# Side-chain changes at the interface of a nanobody and a molybdopterin oxidoreductase

Target, a Bacillota molybdopterin oxidoreductase or one domain of it: MVQMTCPVCKNRCLLTVEQNGSDILVQGNKCARGELHAREELEGKSKIVTYHASTCFEQVPSVEVKTTSIVPTELVFRLIRLIKKEKITRPMARGEVLLHHPLGLETDVVIDSDALEHLS

Starting nanobody: QVQLQESGGGLVQAGGSLRLSCAASERLSSIYAMGWYRQAPGKEREFVATISRYGGTDYADSVKGRFTISRDNAKNTVYLQMNSLKPEDTAVYYCAALVTRGGRIEEYWGQGTQVTVSS

In silico complex, binder last:
Amino acid sequence: MVQMTCPVCKNRCLLTVEQNGSDILVQGNKCARGELHAREELEGKSKIVTYHASTCFEQVPSVEVKTTSIVPTELVFRLIRLIKKEKITRPMARGEVLLHHPLGLETDVVIDSDALEHLS
Amino acid sequence: QVQLQESGGGLVQAGGSLRLSCAASERLSSIYAMGWYRQAPGKEREFVATISRYGGTDYADSVKGRFTISRDNAKNTVYLQMNSLKPEDTAVYYCAALVTRGGRIEEYWGQGTQVTVSS
């Protein structure tokens, strides 16, 4: 059980947040935005990571990449160091996998840009 | 720009302990994650430990059980407690920080502090 004060409106509700498996129960909110705030605070420990990877193409020296699943925040430093070691040498479509299960995580790093599709 | 200042390095005998400190110029709550890397002569800089602003931690296998990363938000400082030191731990230790600015992740590095473990 975690308690927090909701900052969303003037009521300053005291929220009680419980997690049962995948279910999150929020109590004490007077509006739906208080529930959303509590969920976002609880989920802030992991996120989709976006970054950029280098390419050999002069027209597109880097491209945006992203993880396909959330990554624990403490692993992000190691993950971006892996991405920085990559050099893209061929055209890749949006959604193509750059790194498969980096750090043993159940996520991929994929291309998040169309910029490489039109290169030869 | 985040400025990072390491301290606490030095010479210690094998089996000894040191505590490294890294003071940040910004509040730790505004820094996405902080960590320690090290570099021995002739080797690449390698990961040691990290701590997120949410308290999650990760360690390199070579230091698990011997090193502990922690933080003190009031002092804007991250610590690396290094116990059971080995000559193989000899390296320059760098503090690093990840900050999100305008949707981009940016890395900041300290100047490093030398740790020398004598046999």

The site centred on a target helix bearing a hydrophobic patch (V76, F77, I80), flanked by polar T73 and E74 and basic R78, R81 and K84. A neighbouring strand (K47 to Y51) and loop (G44, K45) completed it. Numbering is sequential along each chain and follows no antibody scheme. All structures and binding effects described here were computed rather than measured. Each trial changed the parent sequence, meaning the best nanobody so far, and was compared with it.

## Trial 1

The changes were S to N at position 52, G to P at 56, D to L at 58 and L to V at 98. The original residues touched the target helix, with D58 forming a salt bridge to target R78. Predicted binding was reduced. No reliable complex emerged, leaving the cause unresolved.

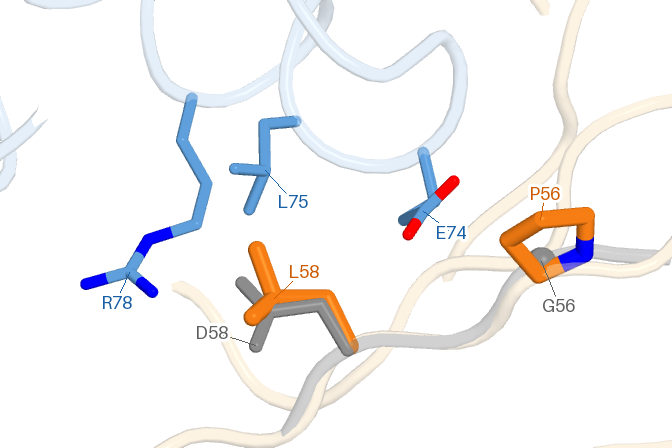
D to L at 58 and G to P at 56 are overlaid on the parent pose, with old side chains gray, new ones orange and target E74, L75 and R78 blue. These views use one predicted model apiece and draw its polar contacts as dashes; the text follows the consensus of the predictions, so the two can differ.

## Trial 2

T to A at position 57 accompanied A to V at 96. T57 had grazed target E74, and A96 had rested against target F77. Predicted affinity decreased, and the binding mode was uncertain. Branched valine may have needed more room than F77 allowed.

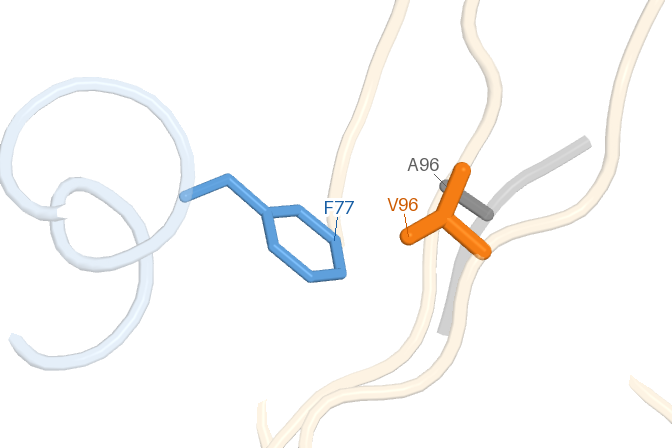
A to V at 96 is shown beside target F77.

## Trial 3

T to R at position 50 and Y to Q at 59 replaced residues that met target E74 and, marginally, R78. The pair was predicted to be damaging. The nanobody could not be placed confidently; arginine was perhaps too long here, despite the nearby negative charge.

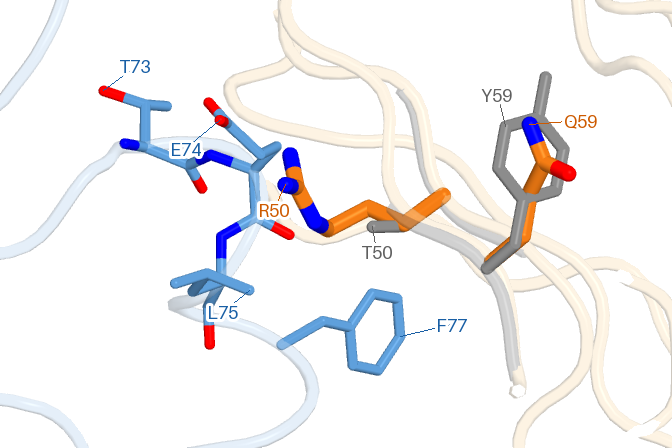
T to R at 50 and Y to Q at 59 are overlaid on the parent pose near target E74 and F77.

## Trial 4

This trial combined Y to L at position 32 with E to D at 107. Y32 had contacted target K47, T73 and V76, while E107 had formed salt bridges with target R81 and K84. Predicted binding was essentially unchanged, and the parent sequence stayed. Leucine lost V76; the shorter aspartate lost R81 and F77 but kept K84 and hydrogen-bonded to target Y51, possibly in compensation.

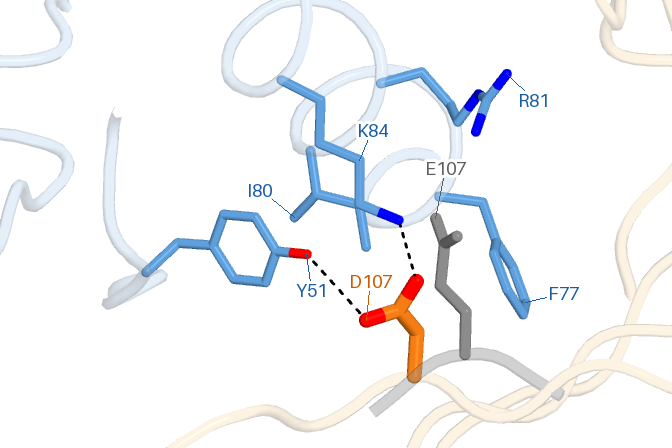
E to D at 107 appears with target Y51, R81 and K84.

## Trial 5

Y to V at position 54 came with I to Y at 105. Y54 had lain against target G44, K45 and T73, and I105 against target Y51 and I80. Predicted binding improved, and both changes were kept. V54 retained only G44, whereas Y105 added target V76, suggesting that the aromatic ring covered the hydrophobic surface between strand and helix more fully.

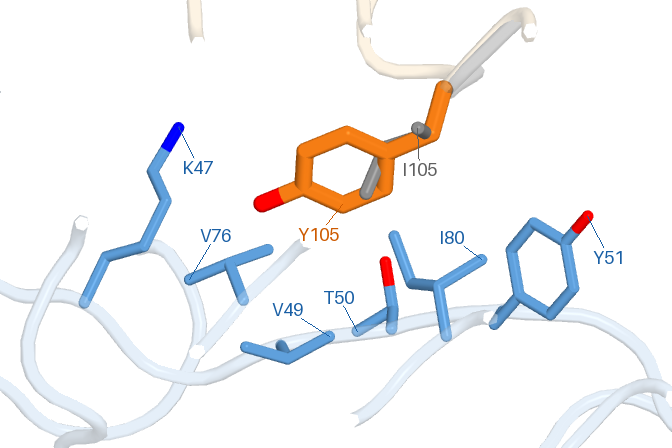
I to Y at 105 is shown among target Y51, V76 and I80.

## Trial 6

Next came R to F at position 53 and T to I at 100. R53 had brushed target E43 and G44; T100 had no consistent partner. Predicted affinity increased, and both changes were carried forward. The new residues made only marginal contacts, which did not explain the gain, although binder T50 recovered packing against target E74 that had lapsed in trial 5.

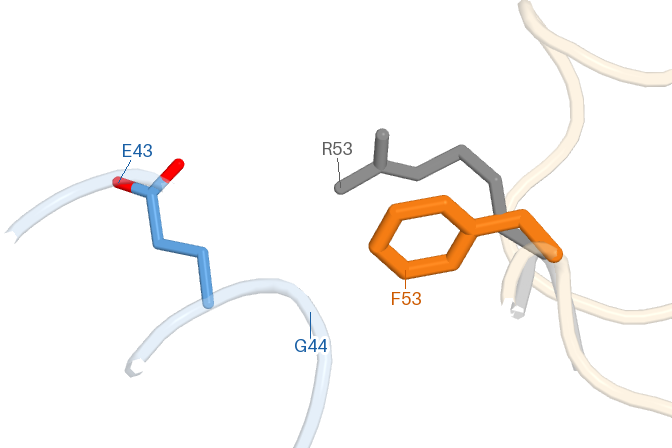
R to F at 53 appears beside target E43 and G44.

## Trial 7

The changes were Y to N at position 32, G to K at 56, D to Y at 58 and I to S at 100. Y32 had touched target K47, T73 and V76, and D58 target L75 and R78; the others were peripheral. Predicted binding was greatly reduced. Without a dependable structure, no single change could be blamed.

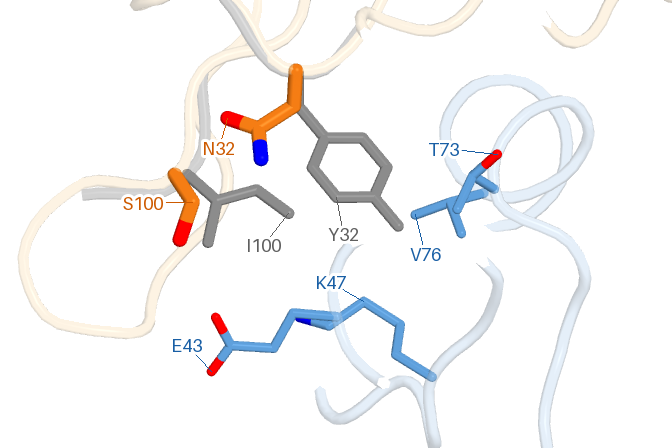
Y to N at 32 and I to S at 100 are overlaid on the parent pose near target K47, T73 and V76.

## Trial 8

F to E at position 53 and V to L at 54 altered neighbours beside target G44, with V54 also touching target T73. Predicted affinity decreased. E53 formed a salt bridge with target K45 but approached target E41, against which L54 now rested. Repulsion between the glutamates may have outweighed the new attraction.

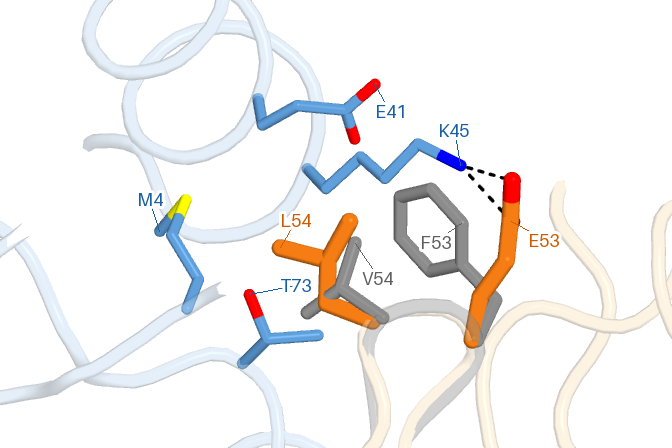
F to E at 53 and V to L at 54 appear near target E41 and K45, with the parent overlaid on the new pose.

## Trial 9

L to I at position 98 was paired with Y to H at 105. L98 had covered target V76 and F77, and Y105 target V49, Y51 and I80. The combination was predicted to be severely damaging. No trustworthy pose resulted, but altered branching and a smaller, more polar ring plausibly disrupted hydrophobic packing.

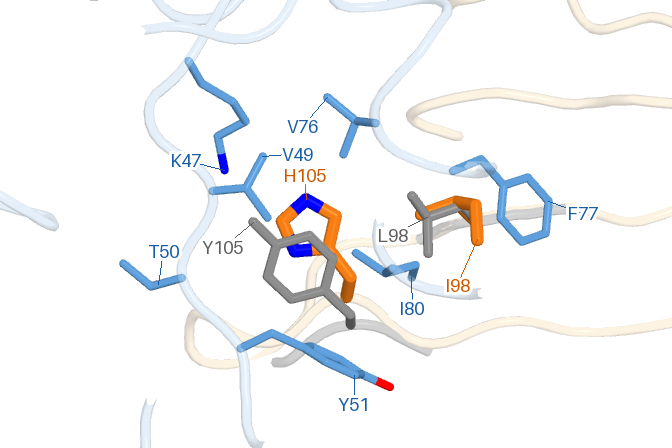
L to I at 98 and Y to H at 105 are overlaid on the parent pose near target Y51, V76, F77 and I80.

## Trial 10

Y to H at position 32 accompanied A to W at 97. Y32 had met target K47, T73 and V76, while A97 had skimmed target F77. Predicted affinity decreased sharply. H32 lost K47, W97 still hardly reached F77, and binder S52 lost a hydrogen bond to T73. Although binder W109 gained contact with F77, the bulk at 97 may have distorted the nanobody's CDR3 loop.

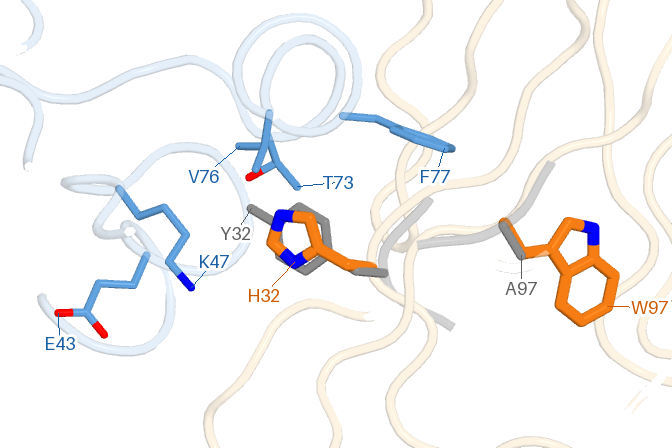
Y to H at 32 and A to W at 97 appear with target K47, T73 and F77.

## Trial 11

T to S at position 50 and L to Y at 98 replaced residues lying against target E74 and target V76 and F77, respectively. Predicted binding was strongly reduced, with no reliable placement. Tyrosine may have crowded the helix, while serine lacked a potentially useful methyl group.

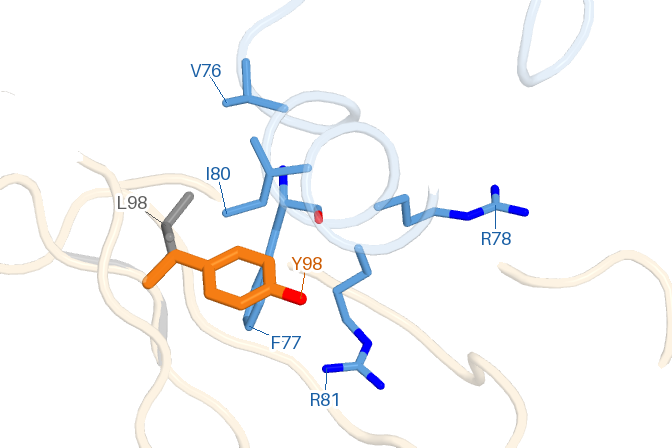
L to Y at 98 is overlaid on the parent pose near target V76 and F77.

## Trial 12

Y to L at position 32 returned, now with I to L at 100. Y32 had contacted target K47, T73 and V76, and I100 had grazed K47. The pair was predicted to be advantageous and was retained. L32 kept only T73, and L100 remained marginal. The nanobody shifted, losing the hydrogen bond from its S52 to T73, while its T50 hydrogen-bonded to the backbone of target E74 and its W109 met target F77. This reseating may explain the gain.

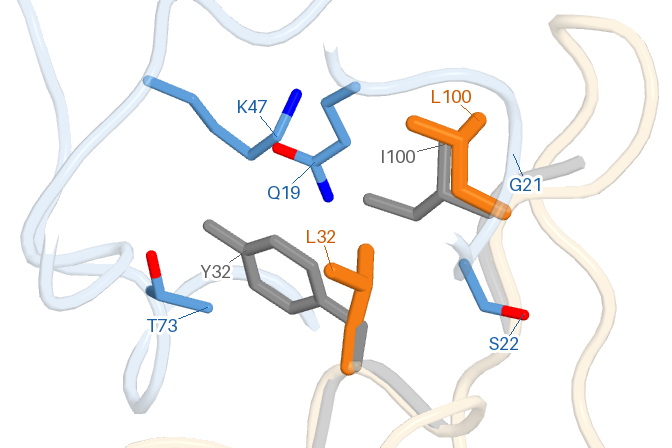
Y to L at 32 and I to L at 100 appear near target K47 and T73, with the parent overlaid on the new pose.

## Trial 13

The changes were F to Y at position 53 and V to D at 54. Both old residues had touched target G44, and F53 also target T73. Predicted binding was reduced. In a shifted pose, Y53 kept only T73, D54 lay near target E74, and binder T50 lost its hydrogen bond. Repulsion between the carboxylates was a likely cause.

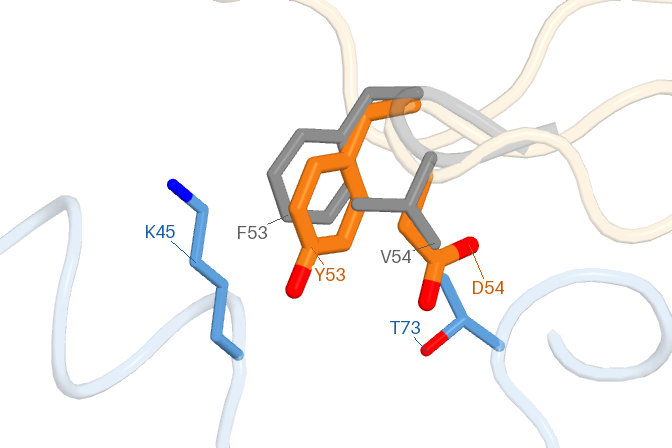
F to Y at 53 and V to D at 54 appear near target K45 and T73, with the parent overlaid on the new pose.

## Trial 14

This trial combined A to S at position 33, F to Y at 53, D to A at 58 and R to E at 104. A33 had brushed target T73, F53 had touched target G44 and T73, D58 had paired with target R78, and R104 had no stable contact. Predicted affinity increased, and all four changes entered the parent sequence. Y53 preserved the ring's contacts, S33 and A58 were marginal, and E104 remained unengaged. The contacts left the gain unexplained, but the salt bridge to R78 appeared dispensable here.

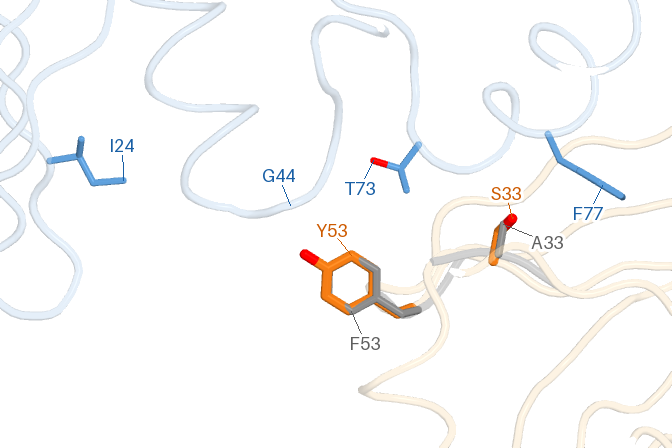
F to Y at 53 and A to S at 33 are shown with target G44, T73 and F77.

## Trial 15

Y to S at position 53 came with Y to V at 105. Y53 had rested against target G44 and T73, and Y105 had spanned target V49, Y51, V76 and I80. These changes were predicted to be highly damaging. The pose became uncertain; presumably the small side chains could not cover the same surfaces.

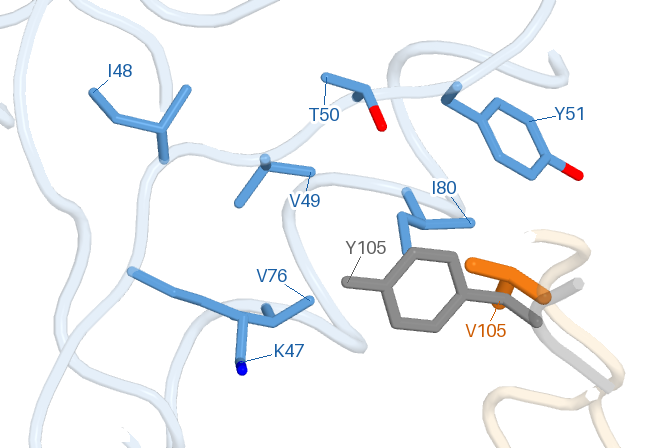
Y to V at 105 appears among target V49, Y51, V76 and I80.

## Trial 16

G to M at position 56 accompanied Y to H at 105. G56 had scarcely reached target E74, while Y105 had bridged the target's strand and helix. Predicted affinity decreased substantially. M56 packed against E74, but H105 lost target V49, and binder L32 lost target K47 and T73. Poorer hydrophobic coverage by histidine would also fit trial 9, though neither trial isolated it.

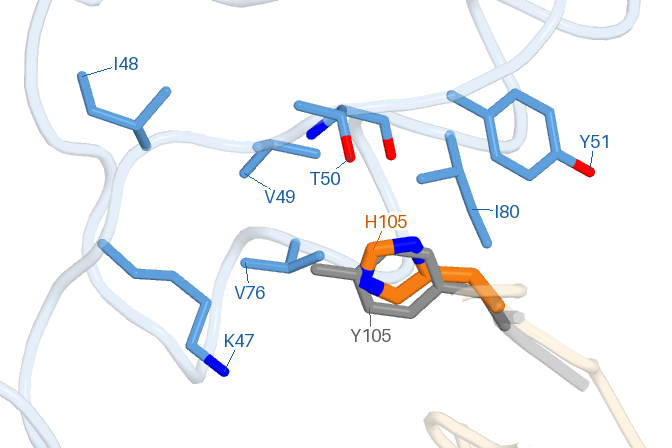
Y to H at 105 is shown with target V49, Y51, V76 and I80.

## What the predictions favored

The best design came from trial 14, with predicted binding greatly improved over the start. It carried the new residues L32, S33, Y53, V54, A58, L100, E104 and Y105.

Final sequence: QVQLQESGGGLVQAGGSLRLSCAASERLSSILSMGWYRQAPGKEREFVATISYVGGTAYADSVKGRFTISRDNAKNTVYLQMNSLKPEDTAVYYCAALVLRGGEYEEYWGQGTQVTVSS

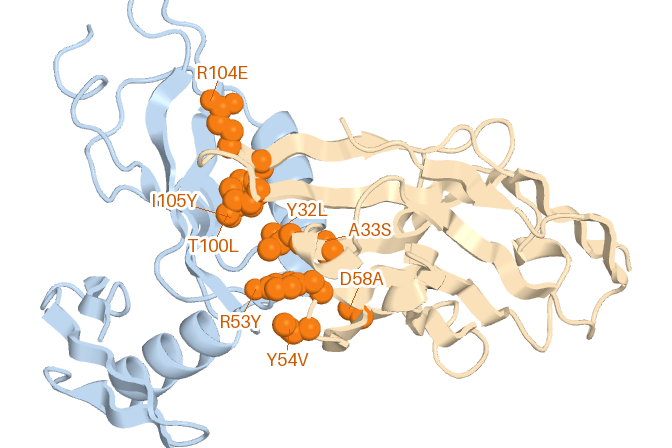
The final complex is shown with the target pale blue, the nanobody pale orange and side chains differing from the start as orange spheres.

Because changes always came in groups, preferences at single positions remain inferences. The predictions favored broad coverage of the target's hydrophobic patch: tyrosine at binder position 105 spanning strand and helix, leucine at 98 and a small alanine at 96, with binder Y37 and W109 also against target F77. At the edge, an acidic side chain at binder 107 complemented target R81 and K84.

Near target G44, T73 and E74, they favored a binder with threonine at 50 for packing and backbone hydrogen bonding, serine at 52, an aromatic ring at 53, compact valine at 54, and leucine or tyrosine at 32. They argued against combinations containing acidic residues at 53 or 54, histidine or valine at 105, asparagine or histidine at 32, replacements for T50 or L98, or added bulk at 96 or 97.